The target is a DUF6471 domain-containing protein from Bacillota.

Target sequence: MNIKNEIKSYLAATGITMTELVERLNKDLPEDKKTSVQNLSNKLSRGSLRYDEAHQIAVAIGKRIEWVDNKKDDGQ

Starting nanobody, numbered sequentially along the chain: QVQLQESGGGLVQAGGSLRLSCAASGRIIFLATMGWYRQAPGKERELVATINYDRSTNYADSVRGRFTIARDNAKNTVYLQMNSLNPEDTAVYYCNAKVPLFGSDSSVDYWGQGTQVTVSS

The predicted pose of the binder on its target:
């Protein structure tokens, strides 16, 4: 599993650039709390993305991350 | 601009119930850990309950089993159901949104104006 490739695939599918993603992530934040394209790119390249950061990216591109039950585990 | 607006406070007899509401602007409810804090006169603000965007919850020991936090993402609203109230629950209740910052371990807090809850004996 490669989180970088997964996120880049969703960006391509939605037509959203890295610059636009960063603008969305920074919306309503104070200037000194904003992230940069370089920081986002670095986290993707290193695989150092936290789950809450992945969630924020998903929301920014109109997606959500969900945990769903495995129906086969209960013998049904 | 992020705005949080509390409602539902008031005066209630001990043993009674109230439901607080917090309306959030925009899509902040999808990004944030939402919470309720309270401050009694002369005391520090303290945590009451939180609910994360994944719906996991946390409660202060003093309210566990009596208070329930819930979220309605369709209405951009978070609720606090308060049952079995006692005079020690009297305080101003504040809605909070804690948004984690991308690229750091810190977060930004947004606060509502507060709503008064008064429990008489």
């Amino acid at each position: 599993m490669n989180i970088k490739n997964e996120i880049k695939s969703y960006l391509a599918a939605t037509g959203i650039t890295m610059t636009e993603l960063v603008e969305r992530l920074n919306k309503d934040l104070p200037e000194d709390k904003k992230t940069s394209v370089q920081n986002l790119s670095n986290k993707l390249s290193r695989g150092s993305l936290r789950y809450d950061e992945a969630h924020q990216i998903a929301v920014a591109i109109g997606k959500r991350i969900e945990w769903v039950d495995n129906k086969k585990d209960d013998g049904q | 601009q992020v705005q949080l607006q509390e409602s539902g406070g008031g005066l209630v007899q001990a043993g009674g119930s109230l439901r607080l509401s917090c309306a959030a602007s925009g899509r902040i409810i999808f990004l944030a850990t939402m919470g309720w804090y309270r401050q009694a006169p002369g005391k520090e603000r303290e945590l009451v309950a939180t609910i994360n965007y994944d719906r996991s919850t946390n409660y202060a020991d003093s309210v566990r089993g009596r208070f329930t936090i819930a979220r309605d993402n369709a209405k951009n609203t978070v609720y606090l159901q308060m049952n079995s109230l006692n005079p020690e629950d009297t305080a101003v209740y504040y809605c909070n949104a804690k948004v984690p910052l991308f690229g750091s371990d810190s977060s930004v807090d947004y606060w509502g104006q507060g709503t008064q809850v008064t429990v008489s004996s």

All structures and effects described here come from computation, and none has been measured in an experiment.

The first mutation is F102H, in the binder's CDR3, where Phe102 nestles among the target's Leu25, Thr35, Leu40, Leu49, Glu53 and Ile57. The variant comes out behind in the prediction, so Phe102 stays. Histidine cannot be placed with confidence, and its polar ring is probably a poor match for this largely hydrophobic pocket.

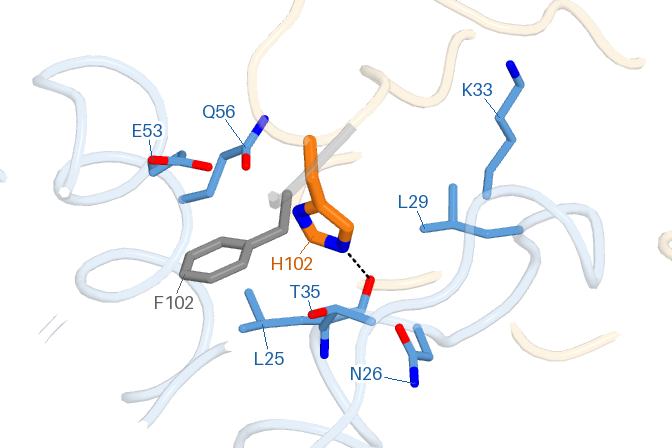
F102H near target Leu25, Thr35 and Glu53, with the old side chain gray, the new one orange and target residues blue. These views use one predicted model apiece and draw its polar contacts as dashes; the description keeps to bonds found in a majority of the models.

L31F changes a CDR1 leucine that touches the target's Gln56 and Val59. Computed binding is essentially unchanged, and the parent sequence keeps leucine. Phenylalanine meets the same residues, so its extra bulk seems to fit without adding anything.

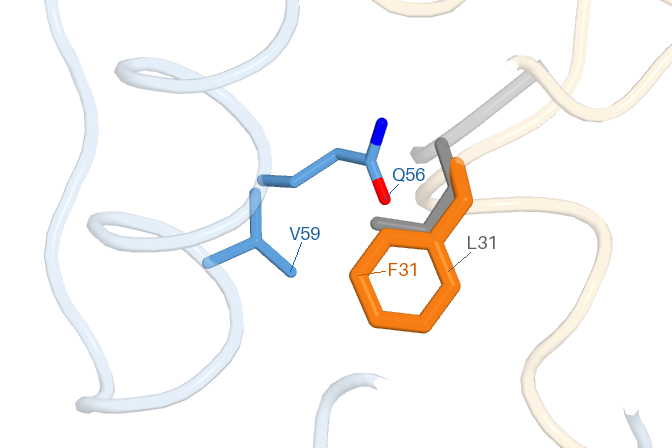
L31F with target Gln56 and Val59.

G103K adds a side chain to CDR3 at Gly103, whose backbone hydrogen-bonds to the target's Glu53. The prediction is about level, and glycine is retained. Lysine lies along target Lys33 and Lys34 and bonds to the backbone of Asp32, while the Glu53 bond disappears and neighboring contacts shift. The gains and losses may simply cancel.

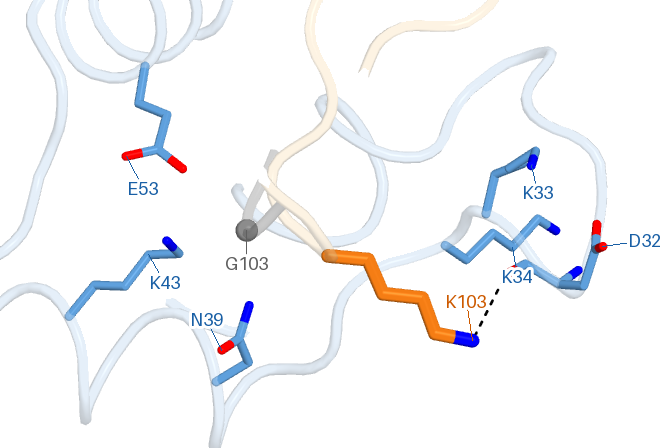
G103K with target Asp32, Lys33, Lys34 and Glu53.

V108N replaces a CDR3 valine resting against the target's Lys33. This is predicted to improve binding, and the variant becomes the parent sequence. Asparagine hydrogen-bonds to Lys33, and CDR1 also resettles: binder Arg27 reaches Val59, and Ile28 reaches Gln56 and Val59. Meanwhile, Phe30 loses its backbone bond to His55, Tyr53 leaves His55 and Leu31 leaves Val59. Either the new bond or this rearrangement could account for the gain.

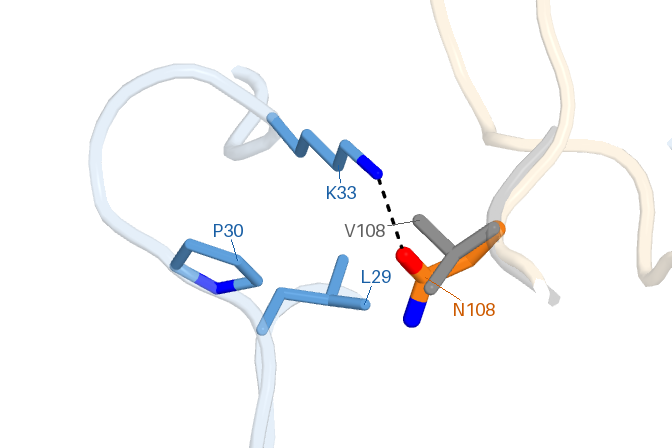
V108N with target Leu29, Pro30 and Lys33.

At the same position, N108I swaps the asparagine bonded to target Lys33 for isoleucine. Computed binding goes down, so Asn108 remains. Isoleucine touches the target's Pro30 instead, and the CDR1 contacts revert to their earlier pattern. The loss of the hydrogen bond, the reversion or both may be responsible.

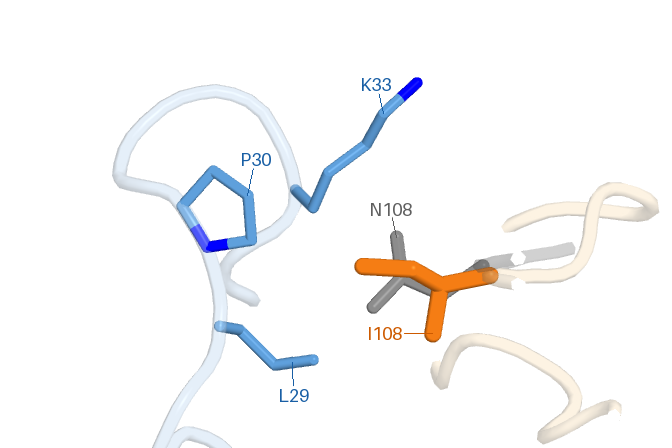
N108I with target Leu29, Pro30 and Lys33.

In CDR1, I28F alters the isoleucine lying against the target's Gln56 and Val59. The variant comes out ahead in the prediction and is the new parent sequence. Phenylalanine keeps those partners, probably covering their stretch of helix more fully with its broad ring. Next door, binder Arg27 trades its Val59 contact for a hydrogen bond to the backbone of target Arg24.

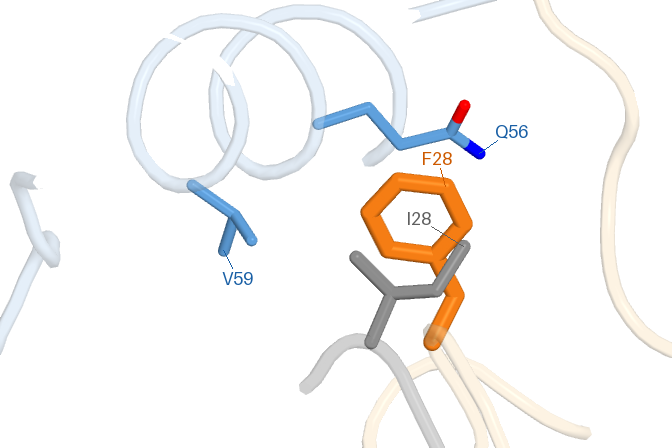
I28F with target Gln56 and Val59.

F102V returns to the CDR3 phenylalanine, which now touches target Gln56 as well as its original pocket. The mutation is predicted to impair binding and is dropped. Valine reaches only Leu25, Glu53 and Gln56, and a new backbone bond from binder Ser107 to Lys33 does not make up the difference. Taken with the histidine result, this suggests the pocket needs both size and hydrophobicity.

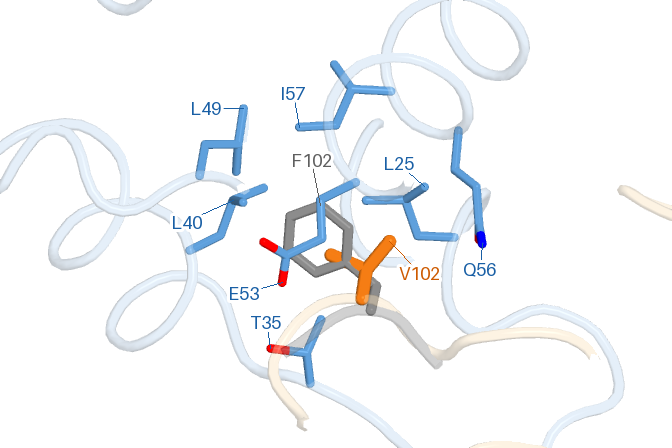
F102V with target Leu25, Thr35, Leu40, Leu49 and Ile57.

R27Y replaces the CDR1 arginine that bonds to the backbone of target Arg24. Computed binding falls sharply, and arginine is kept. Tyrosine settles against Gln56, while binder Phe28 loses Gln56, Phe30 loses Val59 and Leu31 loses Asp52. Although binder Gln1 gains a backbone bond to Asp28, the likely net effect is to release an anchor and disturb the whole loop.

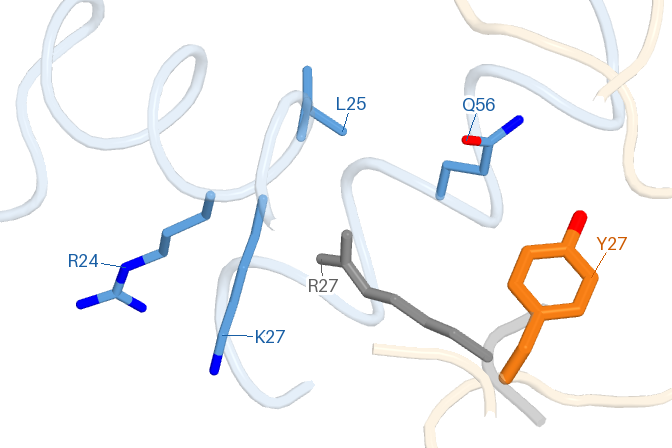
R27Y with target Arg24, Leu25 and Gln56.

L31I tries an isomer of the binder's Leu31, which now sits against target Asp52, His55 and Gln56. The variant falls behind in the prediction and is not carried forward. Isoleucine touches the same residues, so the contacts do not explain the result, though branching closer to the backbone might fit less well.

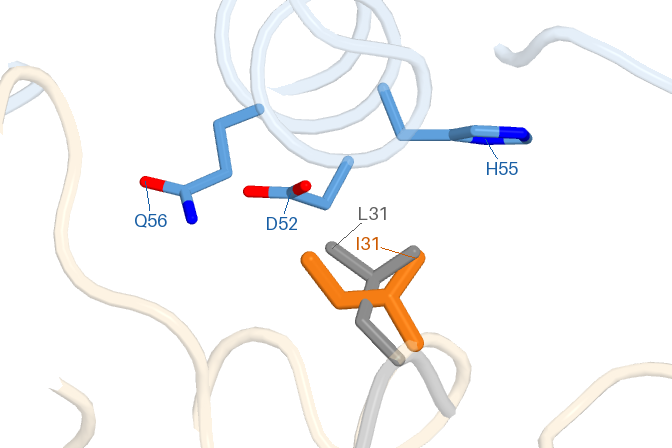
L31I with target Asp52, His55 and Gln56.

F30I changes the CDR1 ring that leans on the target's His55 and Val59. Predicted binding is weaker, leaving the parent sequence as it was. Isoleucine makes no lasting contact with the target, probably because it lacks the reach and flat face of phenylalanine.

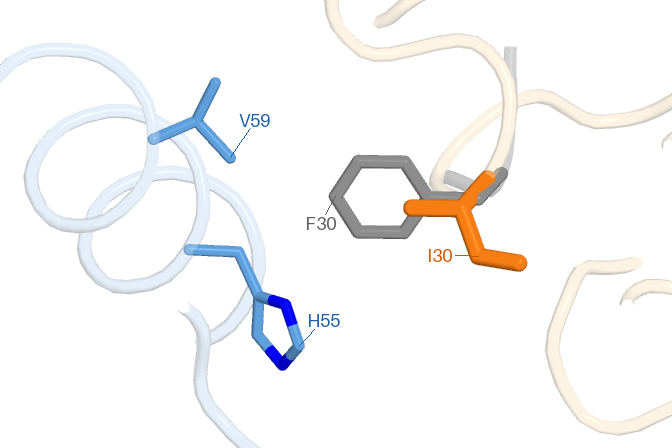
F30I with target His55 and Val59.

With L31M, the binder leucine touching Asp52, His55 and Gln56 becomes methionine. Computed binding goes down, and leucine stays. Methionine keeps Asp52 and His55 but exchanges Gln56 for target Tyr51. Since isoleucine also fell behind and phenylalanine was tolerated, shape seems to matter here beyond hydrophobicity alone.

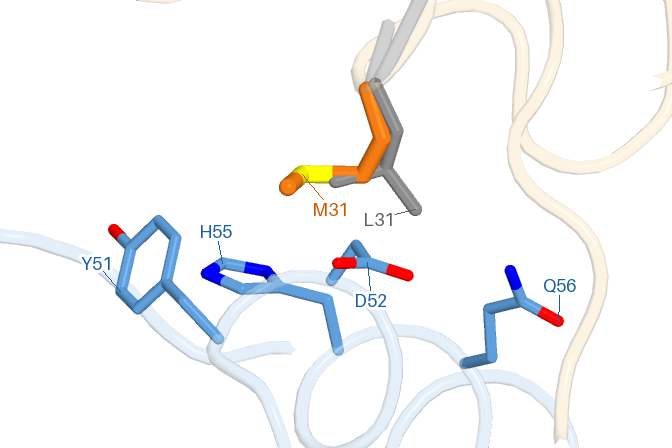
L31M with target Tyr51, Asp52, His55 and Gln56.

In CDR2, Y53L replaces a tyrosine in contact with the target's Tyr51. The prediction hardly moves, and the parent sequence is unchanged. Leucine preserves the contact, suggesting that neither the ring nor the hydroxyl is essential.

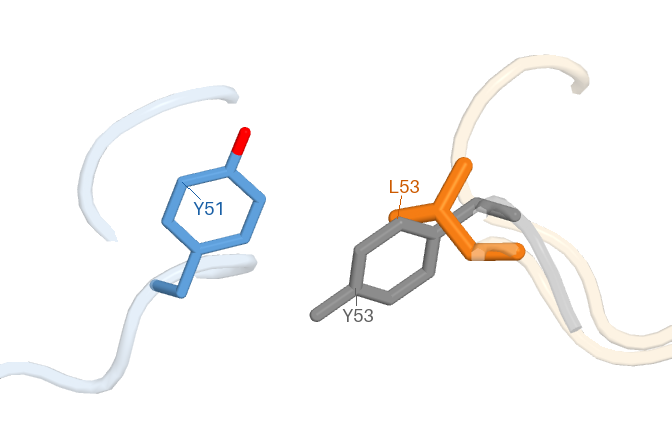
Y53L with target Tyr51.

G103N revisits the CDR3 glycine, whose backbone now bonds to target Asn39 as well as Glu53. The variant comes out far behind in the prediction, so glycine remains. Asparagine keeps the Glu53 bond and adds one to Lys43, but it touches Asn39 without bonding to it, and binder Phe102 loses Gln56. Lysine was tolerated here on an earlier parent sequence, so the problem may be where asparagine sits, crowding the edge of the Phe102 pocket.

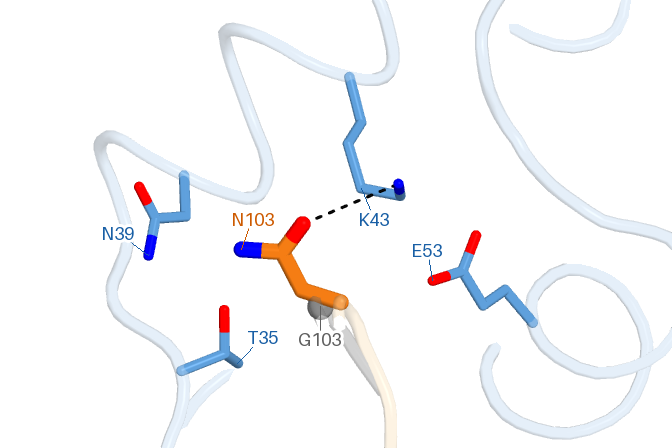
G103N with target Asn39, Lys43 and Glu53.

N108I is tried again, now with Phe28 in the binder, and once more replaces the asparagine bonded to target Lys33. This time it is predicted to improve binding, and the variant takes over as the parent sequence. Isoleucine touches Pro30 as before, but CDR1 holds its contacts and Arg27 regains Val59. Plausibly Phe28 steadies that loop, letting the hydrophobic contact with proline pay off.

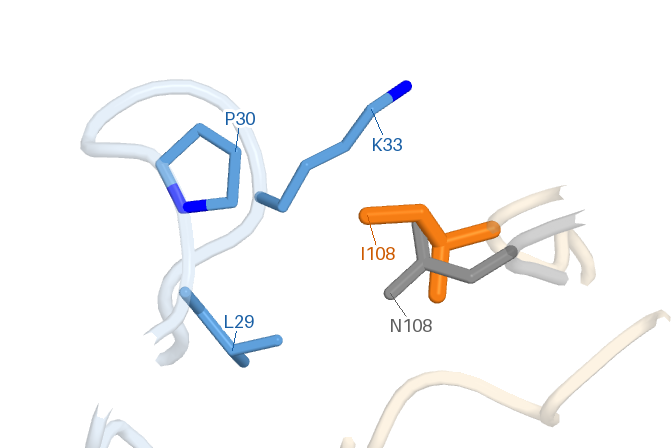
N108I in the Phe28 background, with target Leu29, Pro30 and Lys33.

F28G removes the CDR1 side chain covering the target's Gln56 and Val59. Computed binding drops steeply, and phenylalanine is retained. Glycine has no stable contact with the target, while binder Arg27 loses Val59 and Leu31 loses Gln56. The ring appears to support its neighbors as well as cover the helix, and glycine's flexibility may add to the cost.

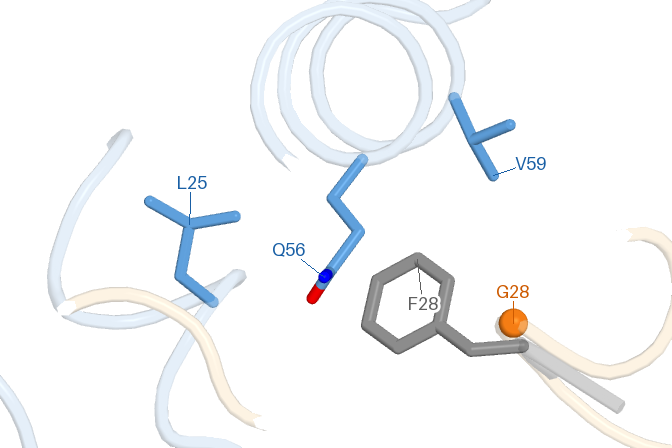
F28G with target Leu25, Gln56 and Val59.

N52T changes a CDR2 asparagine that makes no persistent contact with the target. Predicted binding is much the same, and the mutation is not adopted. Threonine also stays clear of the target, which probably explains the small effect, although binder Arg27 loses its Val59 contact.

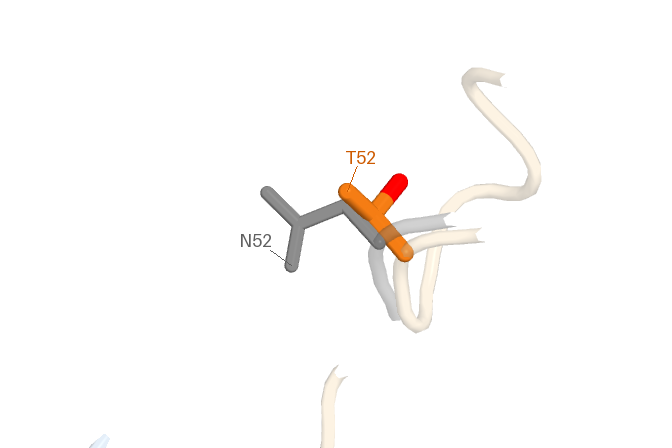
N52T, with no target residue close enough to be drawn.

F30S puts serine in place of the CDR1 phenylalanine beside target His55 and Val59. The mutation is predicted to impair binding, so Phe30 stays. Serine fails to engage the target, and binder Arg27 loses both Val59 and a hydrogen bond to the backbone of Leu25. As with isoleucine, the smaller side chain seems unable to span the gap.

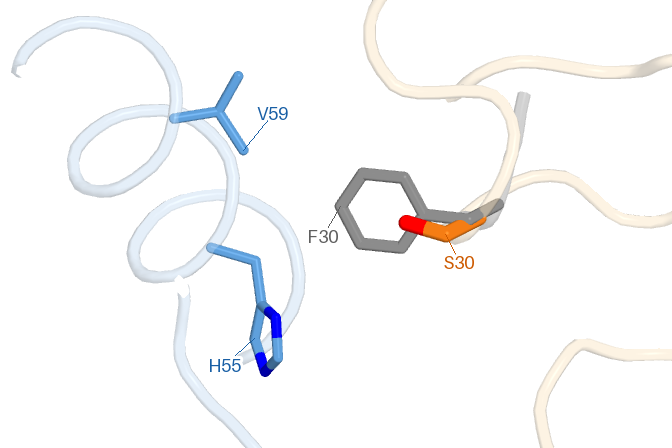
F30S with target His55 and Val59.

The best design carries I28F and V108I relative to the start. It comes out far ahead of the starting nanobody in the prediction, with moderate confidence in the modelled interface.

Final sequence: QVQLQESGGGLVQAGGSLRLSCAASGRFIFLATMGWYRQAPGKERELVATINYDRSTNYADSVRGRFTIARDNAKNTVYLQMNSLNPEDTAVYYCNAKVPLFGSDSSIDYWGQGTQVTVSS

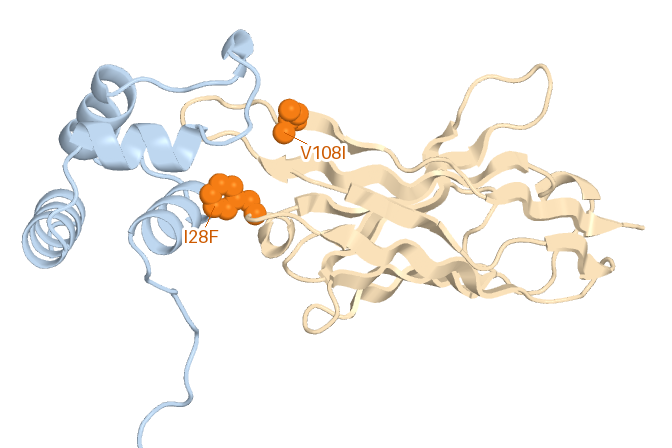
The final complex, with the target pale blue, the binder pale orange and the side chains that differ from the start as orange spheres.

For this target, the predictions favor a large hydrophobic ring at binder position 102, filling the pocket around Leu25, Leu40, Leu49 and Ile57, with glycine beside it bonding to Asn39 and Glu53. The surrounding CDR3 contacts were never varied directly, but they include backbone bonds from Pro100 to Gln56 and from Leu101 and Ser104 to Arg50, plus a salt bridge from Asp105 to Arg50.

In CDR1, the predictions favor phenylalanines at 28 and 30 over the helix bearing His55, Gln56 and Val59, arginine at 27 bonding to the target backbone, and leucine at 31, where phenylalanine was also tolerated earlier. Isoleucine at 108 is favored against Pro30, but beat asparagine only once Phe28 was present. CDR2 positions 52 and 53 appear more forgiving.

The changes to avoid, by these predictions, are smaller or more polar residues at 102 and 30, isoleucine or methionine at 31, and above all tyrosine at 27, glycine at 28 and asparagine at 103.